A nanobody against a Fromanvirus minor tail protein

The starting design is a 121-residue nanobody lying across a helix and the neighboring strands of its target, a minor tail protein from an unclassified Fromanvirus, or possibly one domain of it. No binding has been measured: every structure and effect described here is a computed prediction.

Target sequence: MNPNDHYTFAIYYEAQQEIDGPWLPYISVCADLEEAQMVYAIAGPAFSQDPTIRNFVLVYSPKLNWQPYTG

Starting nanobody: QVQLVESGGGLVQAGGSLRLSCAASGRISGNHVNGWFRQAPGKEREFVAVVSSSGRITDYAHSVKGRFTISRDNAKNTVYLQMNSLKPEDTAVYYCAVVIIDDYGILKLYWGQGTQVTVSS

In silico complex, binder last:
């Protein structure tokens, strides 16, 4: 089974936009699992040590299946 | 907008060395991390090395640890990959990349076009 056929992959993280500001959540959807893995490999360890970034993780969810509205 | 250009690839005999460069056009602002990946014919693109914006945090794929060194020169907006003790299995197209989280928390990924490294036995 190819997981890219059934799931959407993304990077989740939280960041402060200003000193002592609120932590805001972000989700950056990737094209597929391979892209998500490459982003995490590049950035995960280093951003995990950045004091303005936290909870930097690869995440997934079932793909949405949009259907035409018929009533 | 950031563009990345790799250079320094070529043909080298096993046991030899090459130094790859990844120059960024434009200024990178915000939190960022640079890396190198490679892709051999018939294989998936694989992680090689990563360096933080300060240069202090590095990591390497097991297959290159001890032989390759990633570094950066922030004055030149350039990241380097020093490749020593090259083996035929290091033959690949090498891609540099940068992941940036800007001041608004937006994640952006940029890739270079790639540079060929060929290691003959």

Numbering is sequential along each chain rather than by an antibody scheme. The binder's Val33 in CDR1, Val50 in CDR2, Val99 in CDR3 and framework Phe37 gather around target Ile42 on the helix. CDR3 also reaches the strands, where its backbone hydrogen-bonds to target Tyr13 and Tyr26. All replacements are in the binder, and each variant is built on the best design so far, the current lead.

The first variant changes isoleucine 57 to valine and isoleucine 101 to phenylalanine. Ile57 in CDR2 rests on target Gln49, and Ile101 in CDR3 on target Tyr13 and Phe47. After these replacements, predicted affinity is about the same, and the starting design stays the lead. Both new residues keep those partners, and Val57 adds target Ala46. Contacts gained and lost elsewhere may roughly balance.

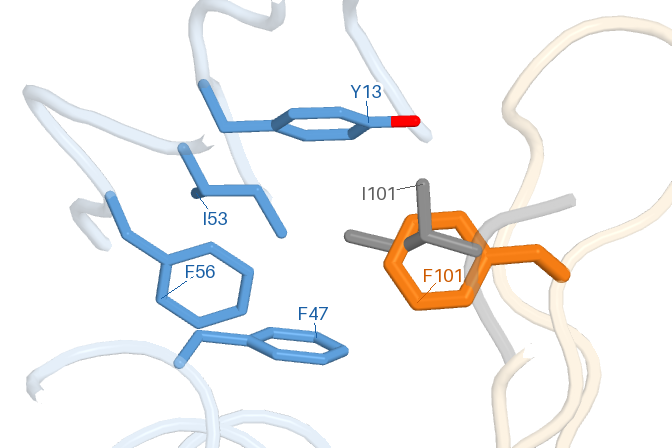
Isoleucine 101 to phenylalanine near target Tyr13 and Phe47, with the old side chain gray, the new one orange and target residues blue. Throughout, dashed lines are the polar contacts of just the one model drawn; the discussion ignores those that don't recur across predictions.

Next come histidine 32 to glutamate and tyrosine 104 to serine. His32 grazes target Phe47, while Tyr104 hydrogen-bonds through its backbone to target Tyr26. Modelled binding is essentially unaffected, so neither is kept. Glu32 remains marginal and Ser104 makes the same backbone bond, which apparently needs no aromatic ring.

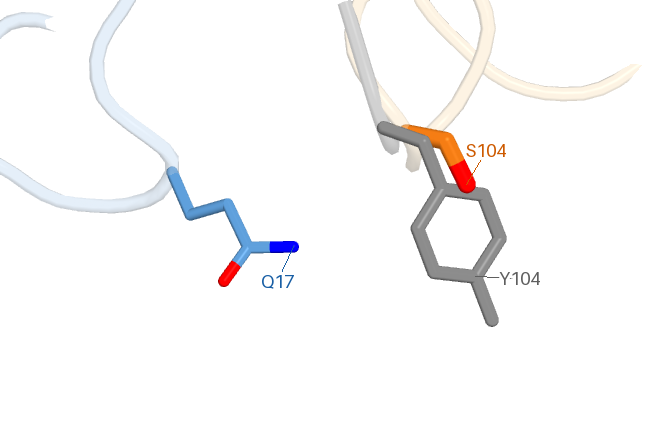
Tyrosine 104 to serine, with target Gln17.

Glycine 30 to serine and lysine 108 to leucine alter CDR1 and CDR3 positions with no steady hold on the target. Compared with the current lead, this variant is predicted to enhance affinity greatly, and both replacements are carried forward. Neither new residue settles against the target, so contacts do not explain the gain. An effect on loop shape is possible, from either or both.

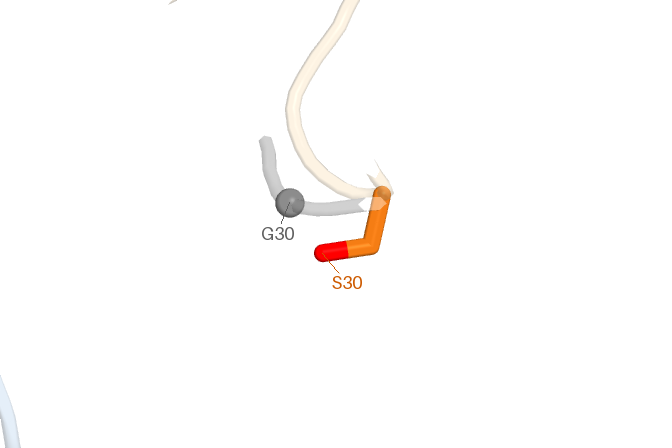
Glycine 30 to serine, with no target residue close enough to draw.

Isoleucine 57 to arginine is paired with glycine 105 to asparagine. Ile57 lies against target Ala46 and Gln49, and the Gly105 backbone bonds to target Tyr13. When these enter the current lead, predicted binding is much weakened, and they are dropped. No reliable pose emerges, leaving it unclear whether the long charged side chain or the loss of glycine's flexibility matters more.

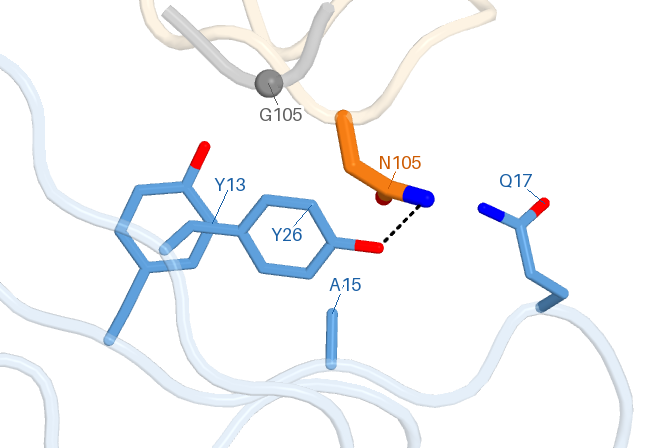
Glycine 105 to asparagine, with target Tyr13, Ala15, Gln17 and Tyr26.

The following variant takes alanine 97 to valine and leucine 107 to tyrosine. Ala97 only brushes target Ile42, whereas Leu107 nestles among target Ile11, Tyr13, Ser28, Val39 and Phe56. The pair severely compromises computed affinity and is set aside. The binder cannot be placed with confidence. Tyrosine may be too large for the leucine's site, though Val97 could also contribute.

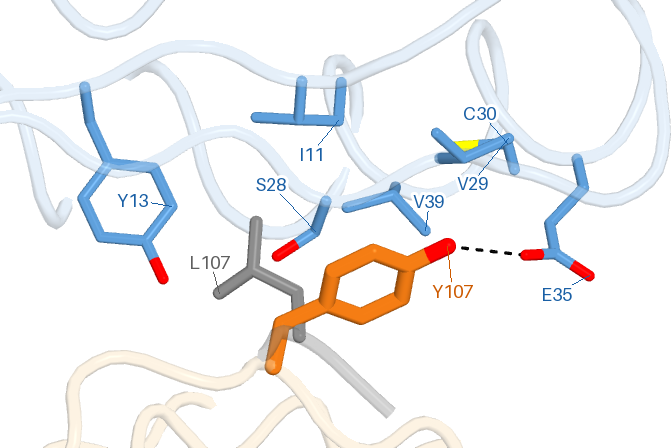
Leucine 107 to tyrosine, with target Ile11, Tyr13, Ser28 and Val39 among the residues drawn.

Aspartate 59 to serine, valine 99 to tyrosine and isoleucine 106 to aspartate are evaluated together. Asp59 touches target Pro45, Val99 meets target Val39, Ile42 and Ala43, and Ile106 lies on target Ser28. The result is a far looser predicted binder, and the lead stands. The pose is again uncertain. Crowding against the helix by Tyr99 is one possible cause, but it is not isolated.

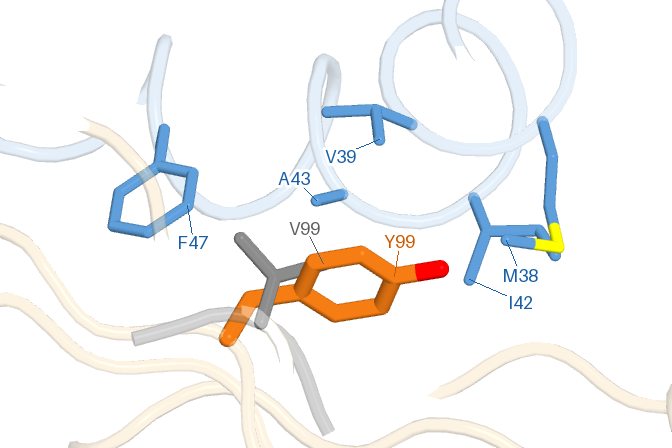
Valine 99 to tyrosine, with target Val39, Ile42 and Ala43 among the residues drawn.

Tyrosine 104 to leucine now accompanies glycine 105 to asparagine. In the current lead, Tyr104 skims target Tyr26 and Gly105 holds target Tyr13 through its backbone. After the change, expected affinity is far lower, and neither is retained. Leu104 stays peripheral, while Asn105 keeps the backbone bond, touches target Ala15 and hydrogen-bonds to target Tyr26. However, binder Leu107 loses target Ser28, suggesting that the new contacts come with a less favorable seating of CDR3.

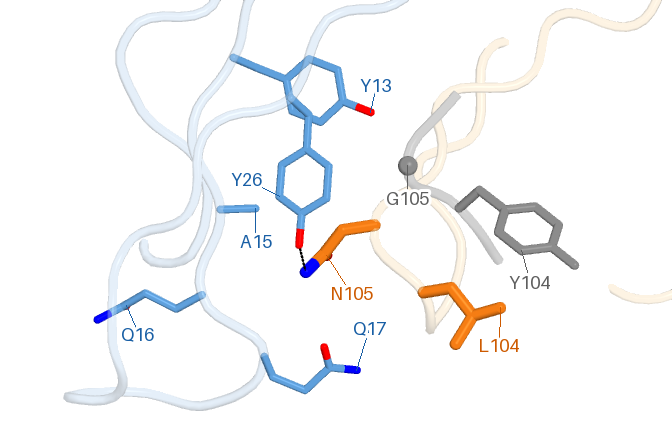
Glycine 105 to asparagine and tyrosine 104 to leucine, with target Tyr13, Ala15 and Tyr26 among the residues drawn.

Here aspartate 59 to leucine and leucine 109 to asparagine are examined. The original residues touch target Pro45 and Val39, respectively. Modelled binding is diminished, and the variant is discarded. The nanobody adopts a different pose, with Leu59 against target Tyr13, Phe47 and Phe56 and Asn109 lacking a steady partner. Moving a hydrophobic side chain from CDR3 to CDR2 may favor this other orientation.

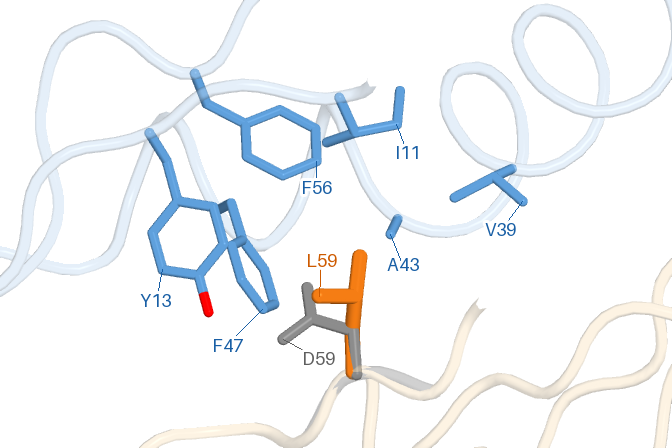
Aspartate 59 to leucine, with the old binder laid onto the new pose near target Tyr13, Phe47 and Phe56.

Another variant combines isoleucine 101 to leucine, isoleucine 106 to aspartate and leucine 107 to glutamine. Ile101 contacts target Phe47, Ile106 contacts target Ser28, and Leu107 occupies its site between strands and helix. Together they are predicted to reduce affinity sharply, so the lead is unchanged. Leu101 adds target Tyr13, but Asp106 makes only glancing contact. Gln107 gains a hydrogen bond to target Ser28 while losing target Tyr13 and Phe56. That bond may be poor compensation for lost nonpolar packing.

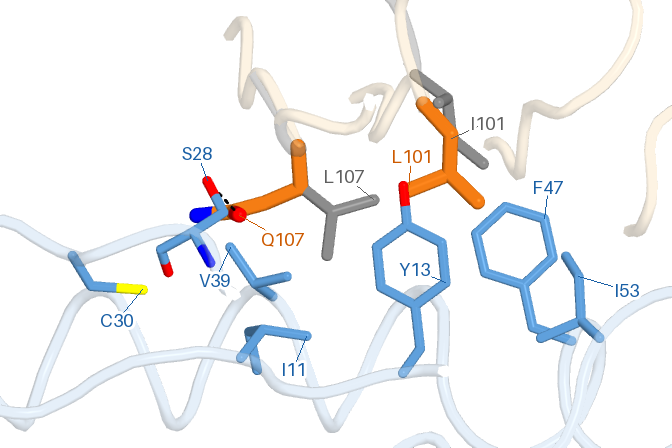
Leucine 107 to glutamine and isoleucine 101 to leucine, with target Ile11, Tyr13, Ser28 and Phe47 among the residues drawn.

Asparagine 31 to arginine is tried alone. Asn31 in CDR1 is only loosely in touch with target Phe47, Asp50 and Ile53. When arginine is introduced, predicted binding improves, and this becomes the current lead. Arg31 hydrogen-bonds to the backbone of target Gln16 and packs against target Ile53. Its length probably lets it bridge these loops, with a nonpolar stem for packing and a tip that donates hydrogen bonds.

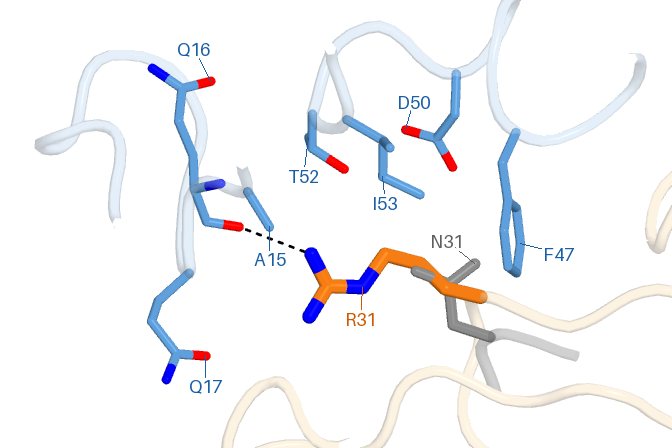
Asparagine 31 to arginine, with target Gln16 and Ile53 among the residues drawn.

Glycine 105 to tryptophan puts a large ring on the residue whose backbone bonds to target Tyr13. The replacement compromises computed affinity and is not kept. Trp105 preserves the bond and adds contacts with target Ala15, Gln17 and Tyr26, while other CDR3 contacts shift. Given that both Asn105 variants also scored below their lead, the loop probably benefits from glycine's small size or backbone freedom.

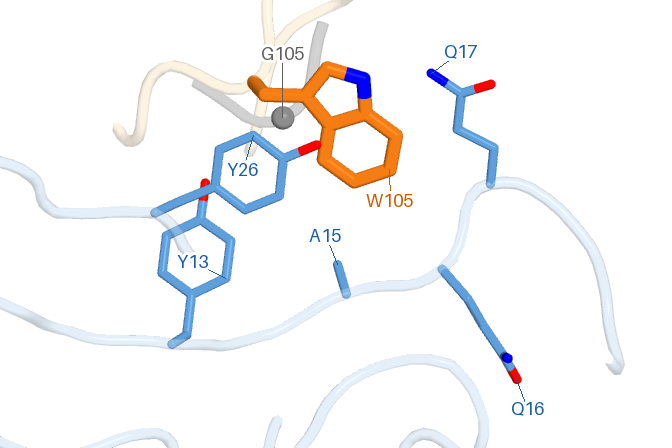
Glycine 105 to tryptophan, with target Tyr13, Ala15, Gln17 and Tyr26 among the residues drawn.

Serine 29 to proline, isoleucine 57 to valine and isoleucine 101 to valine are evaluated as a set. Ser29 has no steady partner, Ile57 touches target Ala46 and Gln49, and Ile101 now reaches target Tyr13, Phe47 and Ile53. The result is a tighter predicted binder, and all three are carried forward. Pro29 stays off the target, Val57 keeps its partners, and Val101 retains only target Phe47. Binder Arg31 gains a bond to the backbone of target Thr52. A stiffer CDR1 or trimmer side chains may help it settle, but the credit cannot be divided.

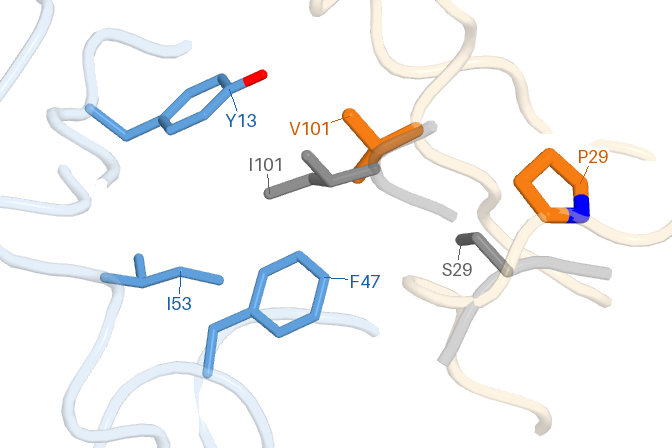
Isoleucine 101 to valine and serine 29 to proline, with target Tyr13, Phe47 and Ile53.

Valine 57 to tyrosine comes with valine 99 to alanine. Val57 sits on target Ala46 and Gln49, and Val99 on target Val39 and Ile42. After these replacements, predicted affinity is lower, and the lead stands. Tyr57 extends to target Pro45, but Ala99 hardly reaches the helix, and binder Glu44 approaches the like-charged target Glu34. Lost packing and charge repulsion could both contribute.

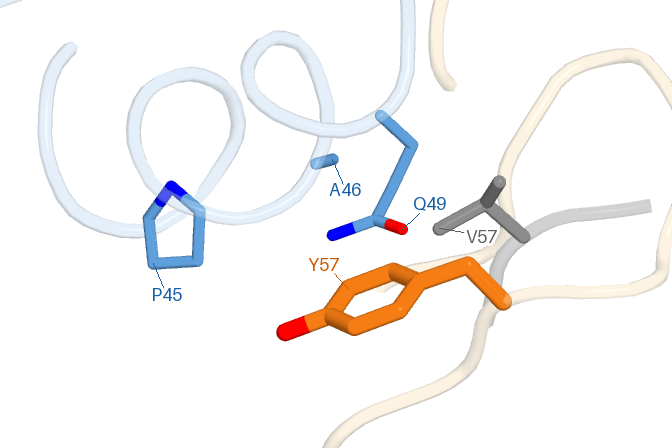
Valine 57 to tyrosine, with target Pro45, Ala46 and Gln49.

Here arginine 31 to tyrosine, leucine 107 to alanine and leucine 109 to threonine are examined. Arg31 bonds to target Gln16 and Thr52, Leu107 fills its site beside target Tyr13, and Leu109 covers target Met38 and Val39. Modelled binding is greatly diminished, and the set is dropped. No trustworthy pose remains, plausibly because several anchors go at once.

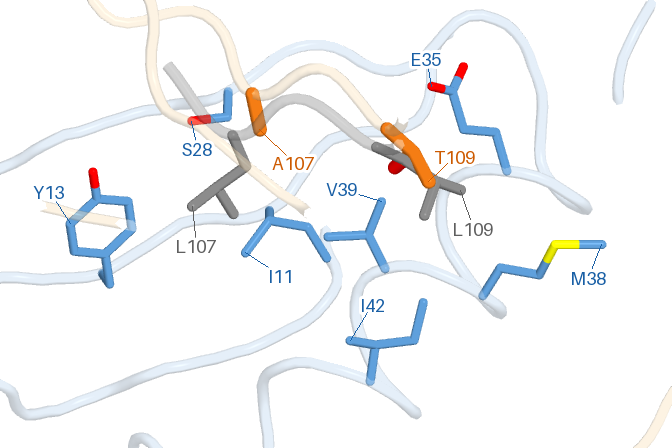
Leucine 107 to alanine and leucine 109 to threonine, with target Ile11, Tyr13, Met38 and Val39 among the residues drawn.

Serine 52 to valine and leucine 109 to glycine act on opposite ends of the helix contact. Ser52 grazes target Ala46, and Leu109 rests on target Met38 and Val39. Compared with the current lead, the pair is predicted to reduce affinity substantially and is not adopted. Val52 packs against target Ala46, but Gly109 has no steady contact. Losing the leucine's nonpolar cover may be the cost, although position 109 never changes alone.

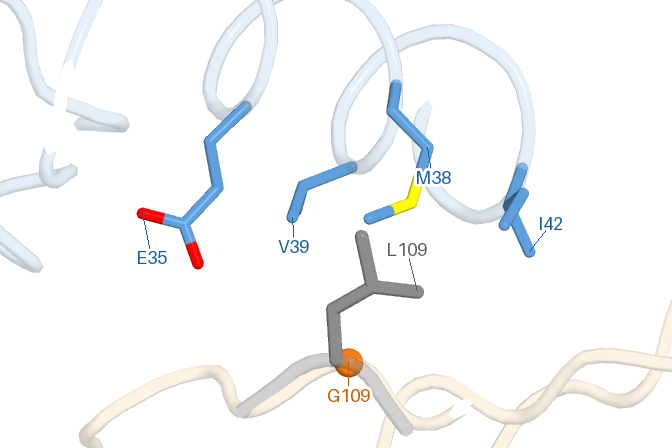
Leucine 109 to glycine, with target Glu35, Met38, Val39 and Ile42.

Arginine 31 to isoleucine changes the residue that bonds to target Gln16 and Thr52 and leans on target Ile53. When it enters the current lead, predicted binding weakens, so arginine stays. Ile31 touches only target Phe47. A short nonpolar side chain cannot make the arginine's hydrogen bonds, which likely explains the loss.

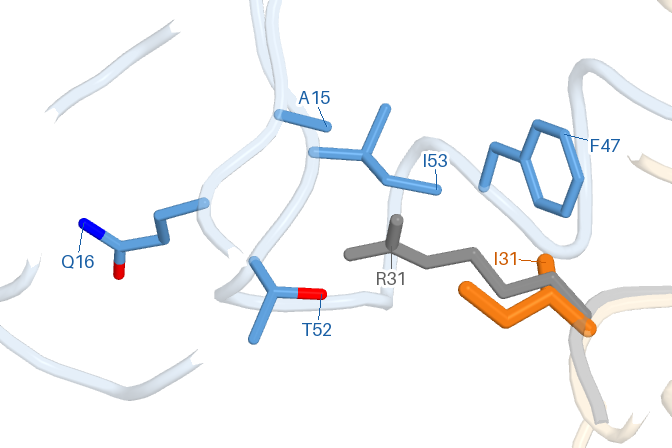
Arginine 31 to isoleucine, with target Gln16, Phe47, Thr52 and Ile53 among the residues drawn.

Leucine 107 to glutamine is now tested alone, at the site lined by target Ile11, Tyr13, Ser28, Val39 and Phe56. It badly compromises computed affinity and is discarded. Gln107 has no steady contact, and new bonds from binder Asp103 to target Gln17 and Tyr26 do not compensate. This mostly hydrophobic site appears to need leucine's shape and nonpolar surface, consistent with the tyrosine and alanine variants.

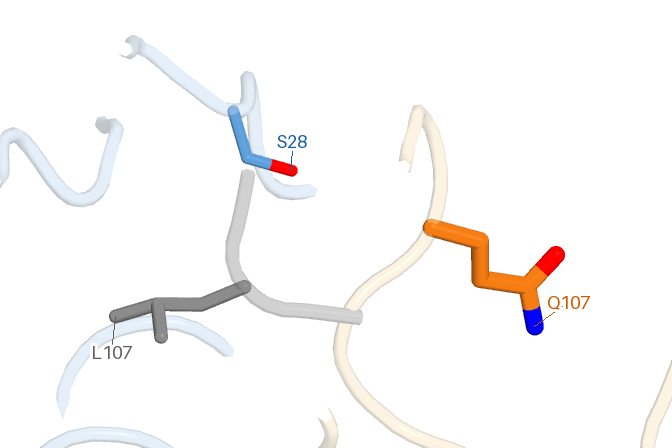
Leucine 107 to glutamine, with the old binder laid onto the new pose near target Ser28.

Valine 50 to proline and serine 54 to aspartate are evaluated in CDR2. Val50 touches target Ile42 and Pro45, while Ser54 has no steady partner. The result is a tighter predicted binder and the new lead. Pro50 keeps target Ile42, and Asp54 stays off the target. Binder Phe47 gains target Ala41 and Ile42, and binder Thr58 meets target Pro45, as Val57 and Asp59 let go. CDR2 and the framework seem to reseat on the helix, through either replacement or both.

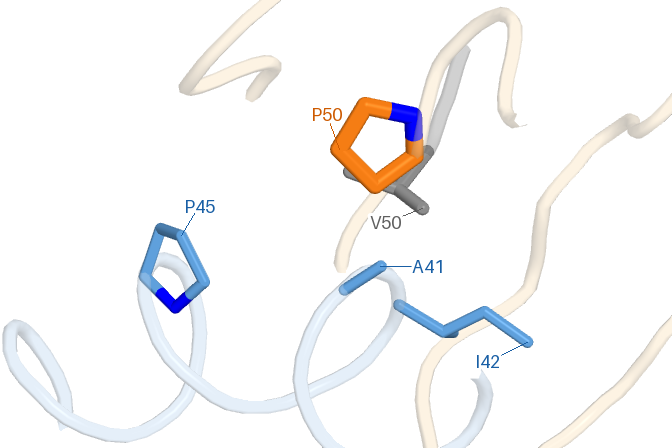
Valine 50 to proline, with target Ala41, Ile42 and Pro45.

Valine 101 to tryptophan enlarges a residue resting on target Phe47. After this replacement, predicted affinity is far lower, and valine stays. Trp101 keeps that contact and both packs against and hydrogen-bonds to target Tyr13, but binder Arg31, Val33 and Pro50 each lose an interaction. Phenylalanine was tolerated here in an earlier paired variant, so the larger indole may exceed the room available in this design.

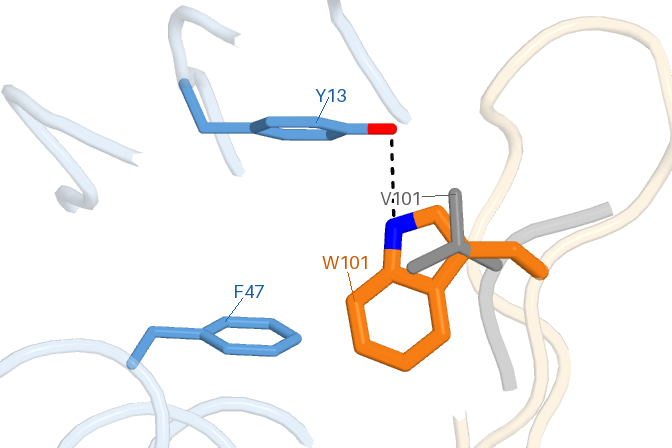
Valine 101 to tryptophan, with target Tyr13 and Phe47.

The best design overall carries Pro29, Ser30, Arg31, Pro50, Asp54, Val57, Val101 and Leu108. It is predicted to bind far better than the starting nanobody, with a confidently modelled interface.

Final nanobody: QVQLVESGGGLVQAGGSLRLSCAASGRIPSRHVNGWFRQAPGKEREFVAPVSSDGRVTDYAHSVKGRFTISRDNAKNTVYLQMNSLKPEDTAVYYCAVVIVDDYGILLLYWGQGTQVTVSS

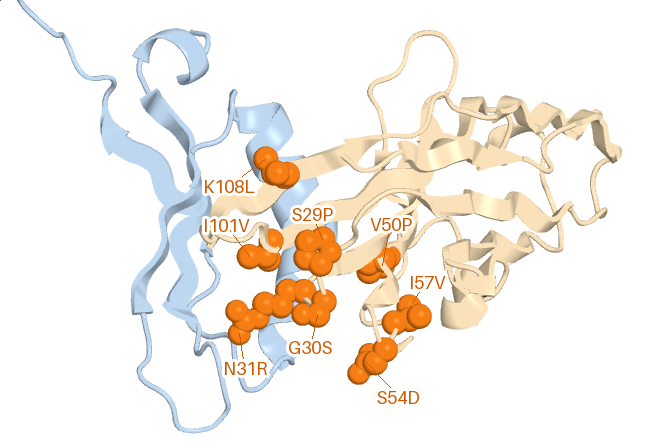
The final complex, with the target pale blue, the binder pale orange and side chains that differ from the start as orange spheres.

Against this target, the predictions favor a close nonpolar fit along the helix from Met38 to Phe47. The binder supplies it through Val33, Pro50, Val99, Val101 and Leu109, supported by framework Phe37, Phe47 and Trp111. They favor leucine at binder position 107, between the target's strands and helix, and glycine at 105, whose backbone bonds to target Tyr13. At the edges, hydrogen-bond donors suit: binder Arg31 reaches target Gln16 and Thr52, and binder Arg56 reaches target Gln49. Changes at positions with no steady contact also accompany gains, for reasons that remain unclear.

The predictions argue against a polar residue at binder position 107, a short hydrophobic one at 31, and tryptophan at 101 or 105. Less firmly, because those replacements came in combinations, they disfavor shrinking Leu109 or making Val99 much larger or smaller. Extra contacts from a bulky side chain repeatedly fail to raise predicted affinity when the surrounding fit is disturbed.